# Redesigning a minibinder for an HMG box protein

The target is an HMG box domain-containing protein from Vitrella brassicaformis.

Target sequence: MVKKAGTSAGGSKSNGGGGVKKDPKNPKNAYFHYAASRREELKEMGIKASLINKKMGKEWREMEDEDKKPYIDMAKEDQQRYEREVEASDD

Starting minibinder: IIELIRRVIRAIEARDEDAYENADPLIDRIMSMQDTISKYEFMILQNIAEYLDMTLAEQDEEAEAASQ

Predicted structure:
């Protein structure tokens, strides 16, 4: 549920020292969305940390576009979320 | 972060699985910087990490083939 809290707390302060929660979080790309969940799965399966990055890279390279689509959609939504939050800050 | 990228490249060149484990995970470091660098820098770093992870996997496949 989104509250229009409008808030705007926005305003970049030009101080550069950042409001911690005021600035919208930078959006992740599709691979990072995939990696975020897949890393947890691989850890639960007992895969060695040294192999996790290698395995994820192989899987991502071999995935068909259909299999990547959920993560691509997540990245689009993350980018849209970022844009909405930036726009709200200006308001 | 450049040093972390160099460590991943060296691990790929050495084909040393323990070196991979001992290097700081590139993705984790980039995610920890999510709020401290610009959107543009974060996007560039994500693209680099994606490329390096896929290159790491490709290197492993080539090593497997060569061992035949």
């Amino acid at each position: 549920m989104v509250k229009k809290a409008g808030t705007s707390a926005g305003g970049s302060k030009s101080n550069g020292g950042g409001g911690v929660k005021k600035d919208p979080k930078n959006p992740k790309n599709a691979y990072f969305h995939y990696a975020a969940s897949r890393r947890e799965e691989l850890k639960e399966m007992g895969i060695k940390a040294s192999l996790i990055n290698k395995k994820m890279g192989k899987e991502w390279r071999e995935m068909e576009d259909e299999d990547k689509k959920p993560y691509i959609d997540m990245a689009k939504e993350d980018q849209q979320r970022y844009e909405r939050e930036v726009e709200a800050s200006d308001d | 972060i450049i040093e972390l990228i160099r460590r991943v490249i060296r691990a790929i060149e050495a084909r040393d699985e323990d070196a991979y484990e001992n290097a700081d995970p590139l993705i984790d470091r980039i995610m920890s910087m999510q709020d401290t660098i610009s959107k543009y820098e974060f996007m560039i770093l994500q693209n680099i990490a994606e490329y390096l992870d896929m290159t790491l996997a490709e290197q492993d496949e080539e090593a497997e083939a060569a061992s035949q």

All structures here, and all verdicts on whether binding strengthens, weakens or holds, are computed rather than measured.

## Aspartate 28 to glutamate, lysine 39 to tyrosine, glutamate 61 to alanine

This mutant is expected to be a stronger binder than the starting sequence and becomes the working design. The longer Glu28 keeps the salt bridge to target Arg39 and also reaches Lys43. Tyr39 lies against the target's Pro27 and Tyr82, as lysine does, but adds a hydrogen bond to Gln79. Ala61 gives up a salt bridge to target Arg61 while removing a negative charge near target Glu62. Any of the three could contribute.

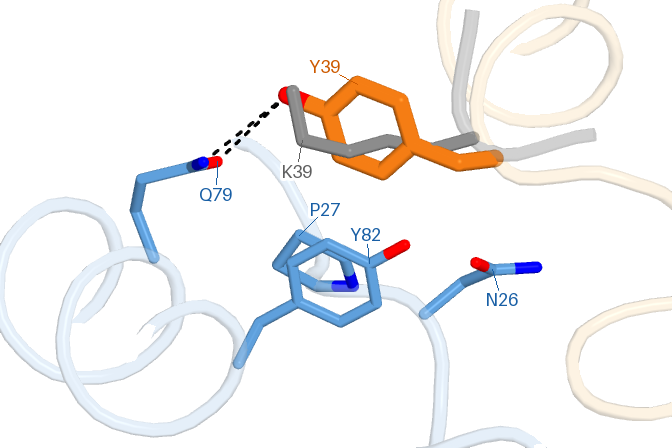
Lysine 39 (gray) to tyrosine (orange), with target Pro27, Gln79 and Tyr82 in blue. The close-ups each come from a single predicted structure, whose polar contacts are dashed; the text counts only contacts that most of the models share.

## Tyrosine 39 to isoleucine, glutamine 46 to tyrosine, aspartate 60 to glutamate

A much weaker binder is expected, and it cannot be placed reliably on the target. In the working design, Gln46 hydrogen-bonds to the target backbone at Pro27 and Asn29, an arrangement a bulky tyrosine probably cannot copy. Isoleucine at 39 would also forfeit the side-chain hydrogen bond to target Gln79.

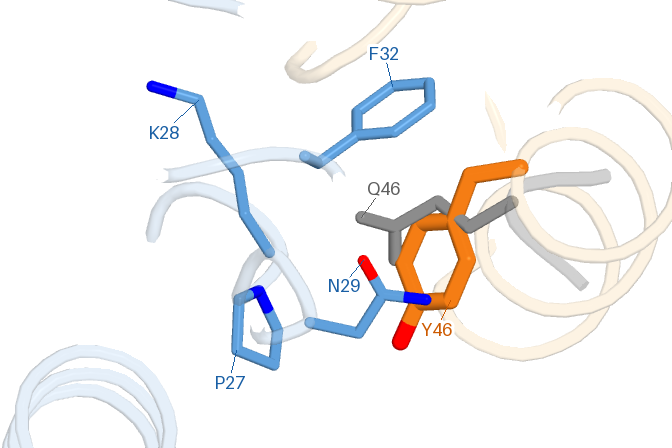
Glutamine 46 to tyrosine, with target Pro27, Lys28, Asn29 and Phe32.

## Glutamate 21 to aspartate, phenylalanine 42 to asparagine, glutamate 64 to aspartate

This too is expected to be a far weaker binder, and its position is uncertain. Binder Phe42 normally covers target Asn26 and Pro27, and a small polar asparagine seems a poor substitute for that ring. Shortening binder Glu21 could also cost its salt bridge to target Lys48, whereas Glu64 has little contact to lose.

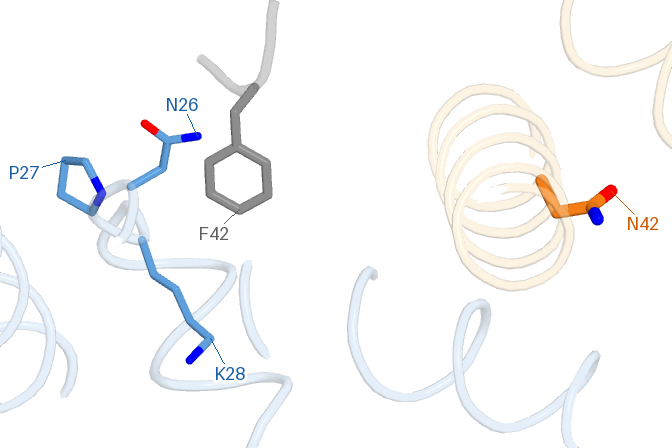
Phenylalanine 42 to asparagine, overlaid on the earlier design's pose, with target Asn26, Pro27 and Lys28.

## Glutamate 28 to aspartate, alanine 57 to isoleucine, glutamate 58 to arginine

The prediction is a weaker binder, so the working design stands. Asp28 still pairs with target Arg39, but no longer lies along it or reaches Lys43, which suggests that the acid's length matters. Ile57 adds contact with target Gly57, while Arg58 only grazes target Arg61, against which the glutamate rests.

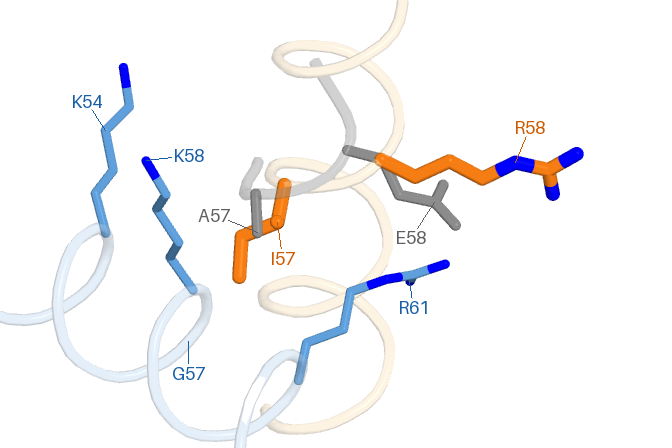
Alanine 57 to isoleucine and glutamate 58 to arginine, with target Gly57, Lys58 and Arg61.

## Isoleucine 30 to valine, isoleucine 37 to threonine, phenylalanine 42 to methionine

Predicted binding is essentially unchanged, and the replacements are not kept. Val30 still meets target Phe32. Thr37 preserves the hydrogen bond to target Asn26, understandably, since it comes from the binder's backbone. Met42 loses target Pro27 but holds Asn26, so a sizeable hydrophobic side chain may serve here without being aromatic.

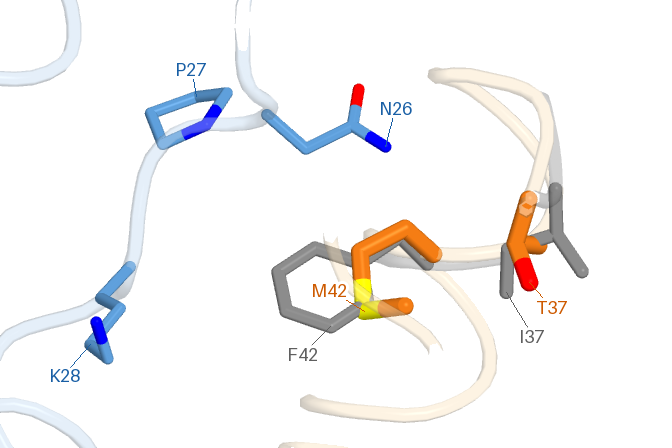
Phenylalanine 42 to methionine and isoleucine 37 to threonine, with target Asn26, Pro27 and Lys28.

## Proline 25 to arginine, aspartate 53 to threonine, glutamate 58 to arginine

Together these are expected to make a stronger binder, and all are carried forward. Arg25 makes no lasting target contact, Thr53 loses the aspartate's hydrogen bond to target Tyr31, and Arg58 simply takes over the contact with target Arg61. The gains lie elsewhere: binder Asp24 now forms a salt bridge with target Arg39, and both it and binder Tyr20 meet target Asn53. Removing a proline from the binder's second helix plausibly lets that stretch sit better, though no mutant isolates the effect.

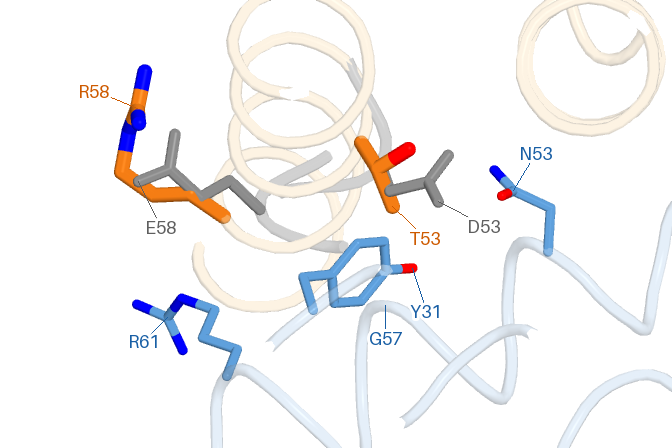
Aspartate 53 to threonine and glutamate 58 to arginine, with target Tyr31, Asn53, Gly57 and Arg61.

## Isoleucine 9 to threonine, isoleucine 37 to valine, aspartate 60 to alanine

Again a stronger binder is expected, and this becomes the working design. The replaced residues explain little: Thr9 and Ala60 have no persistent partner on the target, and Val37 keeps its backbone hydrogen bond to target Asn26. Other contacts rearrange. Binder Ala23 and a hydrogen bond from Thr53 now engage target Asn53, while binder Tyr20 and Asp24 leave it, the latter for target Ile52.

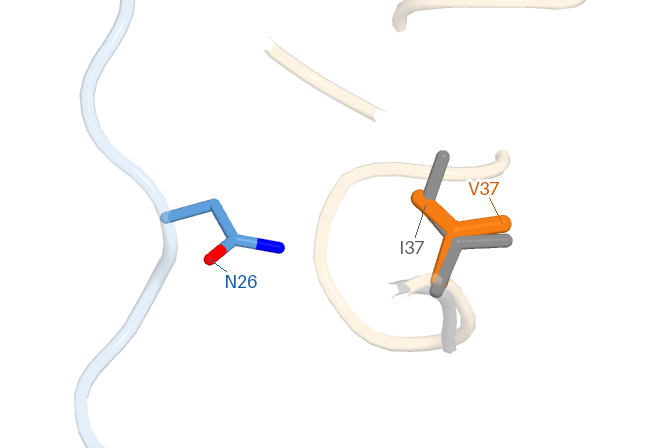
Isoleucine 37 to valine, beside target Asn26.

## Glutamate 21 to leucine, methionine 54 to glutamate, arginine 58 to tryptophan

This mutant is expected to bind about as well as the working design, which stays. Glu54 gives up most of the methionine's contact with target Gly57, Trp60 and Arg61. Meanwhile Trp58 settles against that arginine, and Leu21 touches target Ala49 as well as Ser50. The gains may offset the loss, or these positions may simply matter little.

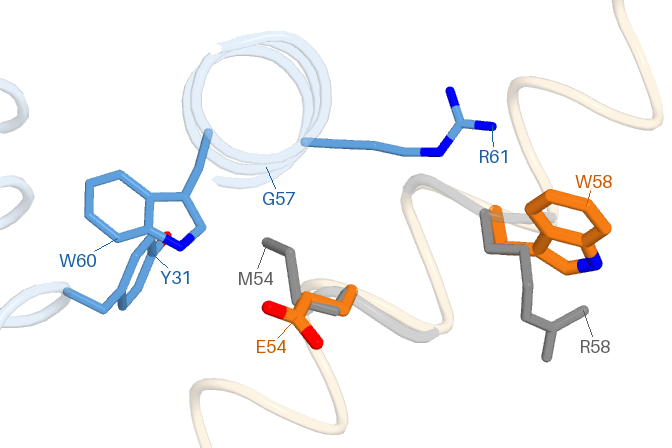
Methionine 54 to glutamate and arginine 58 to tryptophan, with target Gly57, Trp60 and Arg61.

## Glutamine 34 to lysine, glutamine 46 to histidine, alanine 57 to lysine

Here the expectation is a far weaker binder, with no dependable model of the complex. The working design's Gln34 hydrogen-bonds to target Asn26 and Lys28, and its Gln46 to the backbone of the same loop. Lysine cannot accept a hydrogen bond through its side chain, and histidine has a different geometry from glutamine, so that network probably suffers. Lys57 would also bring positive charge near target Arg61.

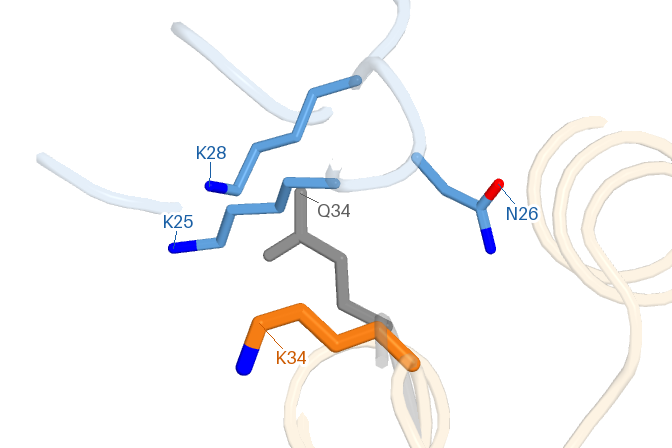
Glutamine 34 to lysine, overlaid on the earlier design's pose, with target Lys25, Asn26 and Lys28.

## Methionine 31 to arginine, glutamine 46 to leucine, leucine 56 to threonine

The mutant is expected to be a much weaker binder and finds no convincing placement. Leu46 has no amide to offer the target backbone. Arg31 would put a charge where methionine covers the nonpolar patch of target Phe32, Ala35 and Ala36. Either seems a likelier cause than losing binder Leu56, which only brushes target Asn53.

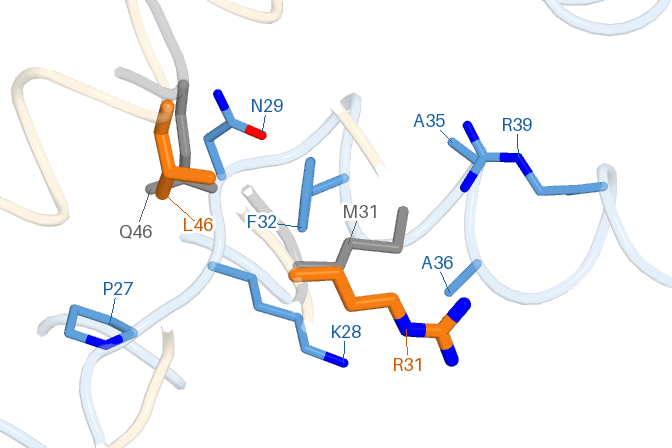
Glutamine 46 to leucine and methionine 31 to arginine, with target Pro27, Asn29, Phe32, Ala35 and Ala36.

## Methionine 31 to serine, phenylalanine 42 to tryptophan, leucine 56 to tryptophan

Predicted binding falls sharply, even though both tryptophans add contacts. Trp42 reaches target Phe32 and hydrogen-bonds to the Pro27 backbone, and Trp56 leans on target Lys54. Ser31, however, all but vacates the nonpolar patch, and binder Tyr20, Glu21 and Ala23 lose their respective contacts with target Lys54, Ser50 and Asn53. The exposed patch, displacement by the large rings, or both could be responsible.

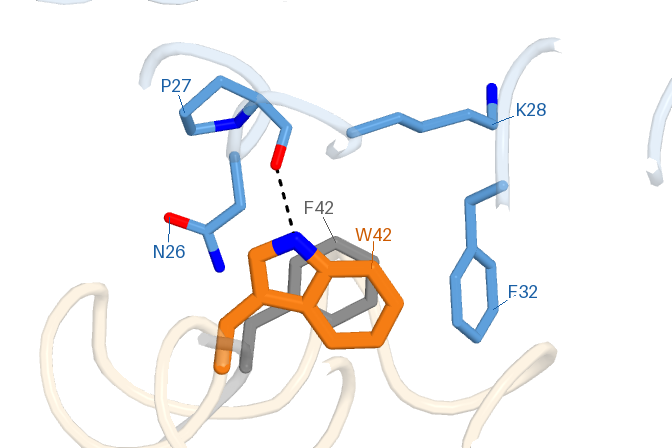
Phenylalanine 42 to tryptophan, with target Asn26, Pro27 and Phe32.

## Glutamine 34 to threonine, methionine 43 to tyrosine, glutamine 46 to leucine

A far weaker binder is again expected, with no trustworthy pose to inspect. Both glutamines that hold the target loop are gone: threonine is probably too short to stand in at 34, and leucine's side chain cannot hydrogen-bond at 46. The effect of Tyr43, where methionine touches target Pro27, cannot be separated from theirs.

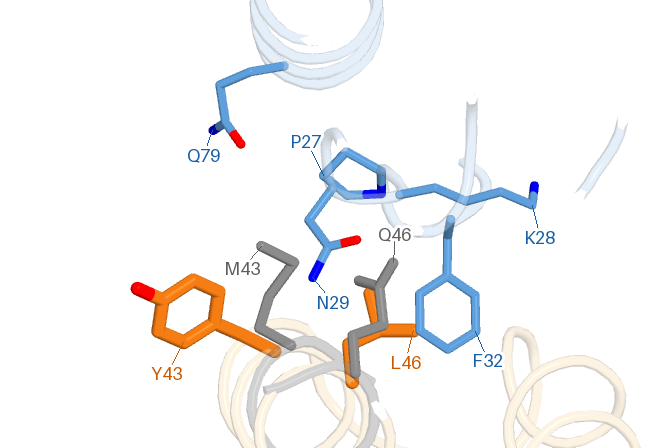
Glutamine 46 to leucine and methionine 43 to tyrosine, with target Pro27, Asn29, Phe32 and Gln79.

## Isoleucine 27 to aspartate, glutamate 28 to glutamine, threonine 53 to leucine

This combination is expected to be a weaker binder. Asp27 gains hydrogen bonds to target Tyr31 and Asn53 and a salt bridge to Arg39, but neutral Gln28 lets go of that arginine. Leu53 trades a hydrogen bond to target Asn53 for broader packing. Stripping water from a carboxylate beside the target's aromatic Tyr31 and Phe32 may cost more than the new bonds repay.

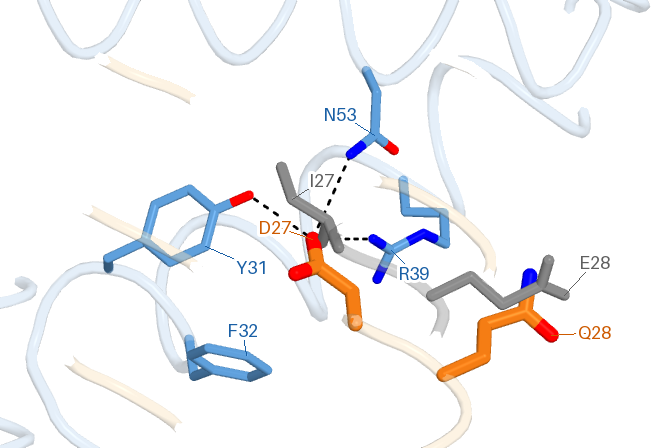
Isoleucine 27 to aspartate and glutamate 28 to glutamine, with target Tyr31, Phe32, Arg39 and Asn53.

## Isoleucine 30 to threonine, methionine 31 to leucine, isoleucine 44 to methionine

A comparable binder is expected, and the working design is retained. Thr30 still touches target Phe32, and Leu31 covers target Phe32 and Ala36, though no longer Ala35. Binder position 44 makes no regular contact either way. Set beside the serine and arginine mutants, this suggests that position 31 needs hydrophobic bulk more than methionine itself.

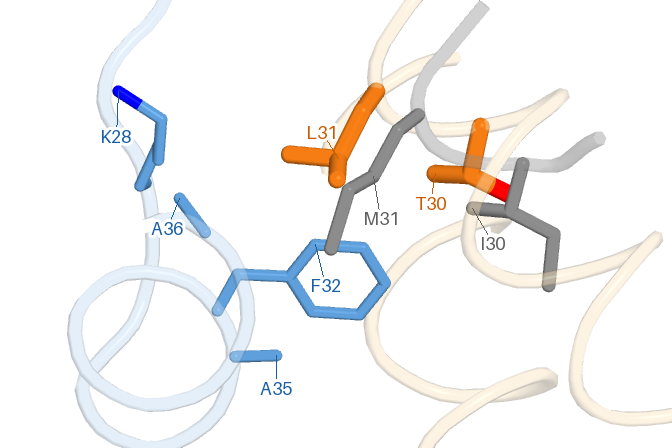
Methionine 31 to leucine and isoleucine 30 to threonine, with target Phe32, Ala35 and Ala36.

## Glutamate 21 to asparagine, isoleucine 30 to tryptophan, glutamine 46 to methionine

These replacements are predicted to give a much weaker binder. Met46 fills roughly the glutamine's place but lacks its hydrogen bonds to the target backbone at Pro27 and Asn29, hinting that shape alone is insufficient. Trp30 also loses the isoleucine's contact with target Phe32 and may share the blame. Asn21 stays against target Ser50.

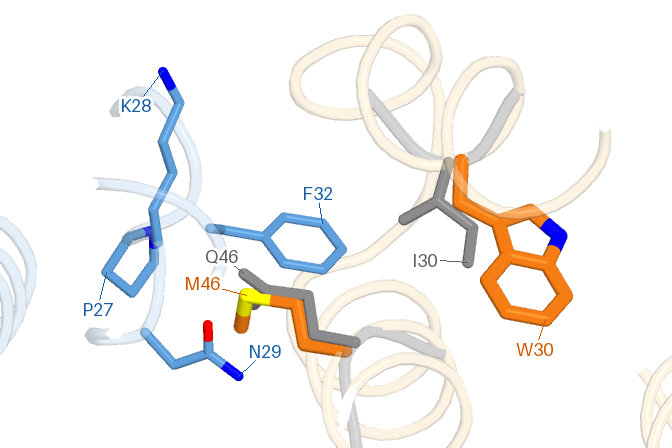
Glutamine 46 to methionine and isoleucine 30 to tryptophan, with target Pro27, Lys28, Asn29 and Phe32.

## Aspartate 24 to threonine, valine 37 to serine, methionine 54 to glutamine

The mutant is expected to be a weaker binder. Thr24 hydrogen-bonds to the target backbone at Ala49 and Asn53 but surrenders the salt bridge to Arg39. Ser37 keeps its backbone bond, while Gln54 only skims the target surface around Trp60. Since a mutant with glutamate at 54 loses similar packing without a net penalty, the missing charge at 24 is the likelier cause.

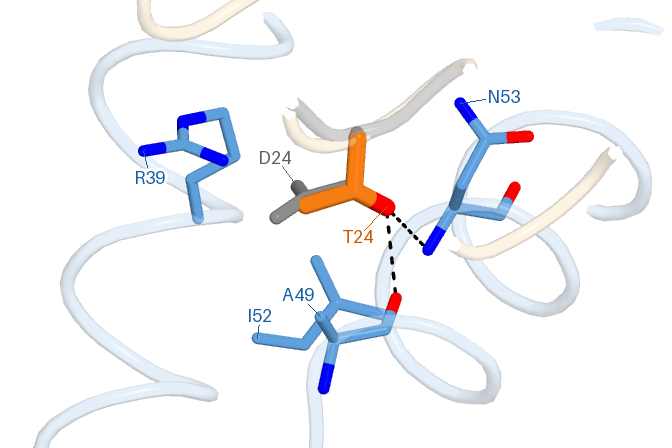
Aspartate 24 to threonine, with target Arg39, Ala49, Ile52 and Asn53.

## Tyrosine 20 to glutamine, aspartate 24 to glutamine, glutamate 50 to threonine

Weaker binding is predicted here as well. Gln20 keeps contact with target Lys54 and hydrogen-bonds to Asn53, although binder Thr53 stops doing so. Thr50 still rests on target Tyr31. Gln24 exchanges the salt bridge with target Arg39 and contact with Ile52 for packing against Asn53, which again points to the value of an acid at 24.

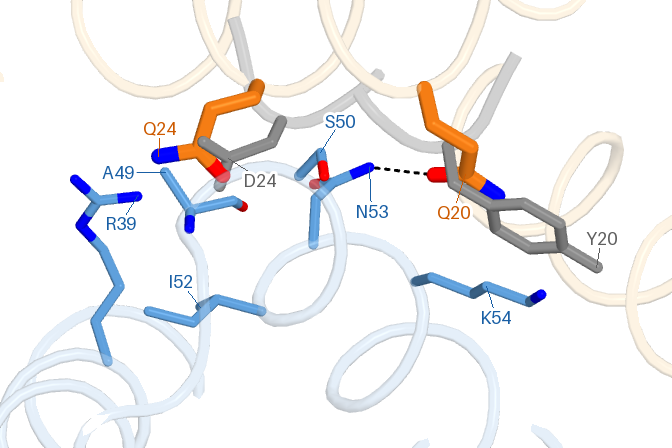
Aspartate 24 to glutamine and tyrosine 20 to glutamine, with target Arg39, Ile52, Asn53 and Lys54.

## Valine 8 to leucine, asparagine 22 to tyrosine, serine 32 to glutamate

This mutant is expected to be a stronger binder and becomes the working design. None of these positions touches the target consistently, before or after. Binder Tyr20 gains target Ser50, binder Asp24 shifts from target Ile52 to Ala49, and binder Thr53 loses its hydrogen bond, which hardly accounts for the improvement. Each new residue generally suits a helix better than its predecessor, so a steadier fold is one possibility.

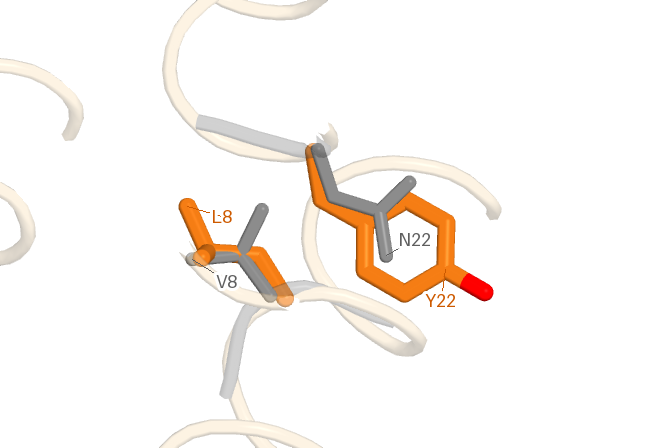
Valine 8 to leucine and asparagine 22 to tyrosine, with no target residue near enough to draw.

## What this target wants from a binder

That last working design is the best overall, and is expected to be a much stronger binder than the start, with a confidently modelled interface.

Final sequence: IIELIRRLTRAIEARDEDAYEYADRLIERIMEMQDTVSYYEFMILQNIAEYLTMTLARQAAEAEAASQ

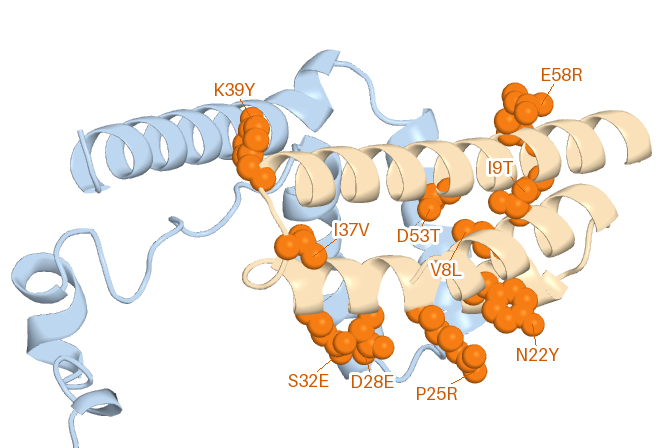
The final complex, with the target pale blue, the binder pale orange and side chains that differ from the start as orange spheres.

Because replacements always come in groups, preferences at single positions are inferences. The predictions most consistently favor holding the target loop from Lys25 to Asn29 with hydrogen bonds. Every mutant lacking binder Gln46 is expected to be far weaker; Gln34 looks valuable too, though it is only replaced alongside Gln46. Around them, the predictions favor phenylalanine or methionine at binder position 42, Tyr39 reaching target Gln79, and a backbone hydrogen bond from position 37.

On the target's helices, they favor covering Phe32 with the binder's Ile27, Ala49, a compact residue at 30 and methionine or leucine at 31. They also favor meeting target Arg39 with the acids Asp24 and Glu28. Binder Tyr20, Met54 and Ala57 extend the interface along the target from Ser50 to Arg61, and helix-friendly residues away from the interface may help.

The predictions disfavor charged or small polar residues at binder positions 27 and 31, tryptophan at 30, asparagine at 42, neutral residues at 24 or 28, and trading the loop's hydrogen bonds for extra bulk.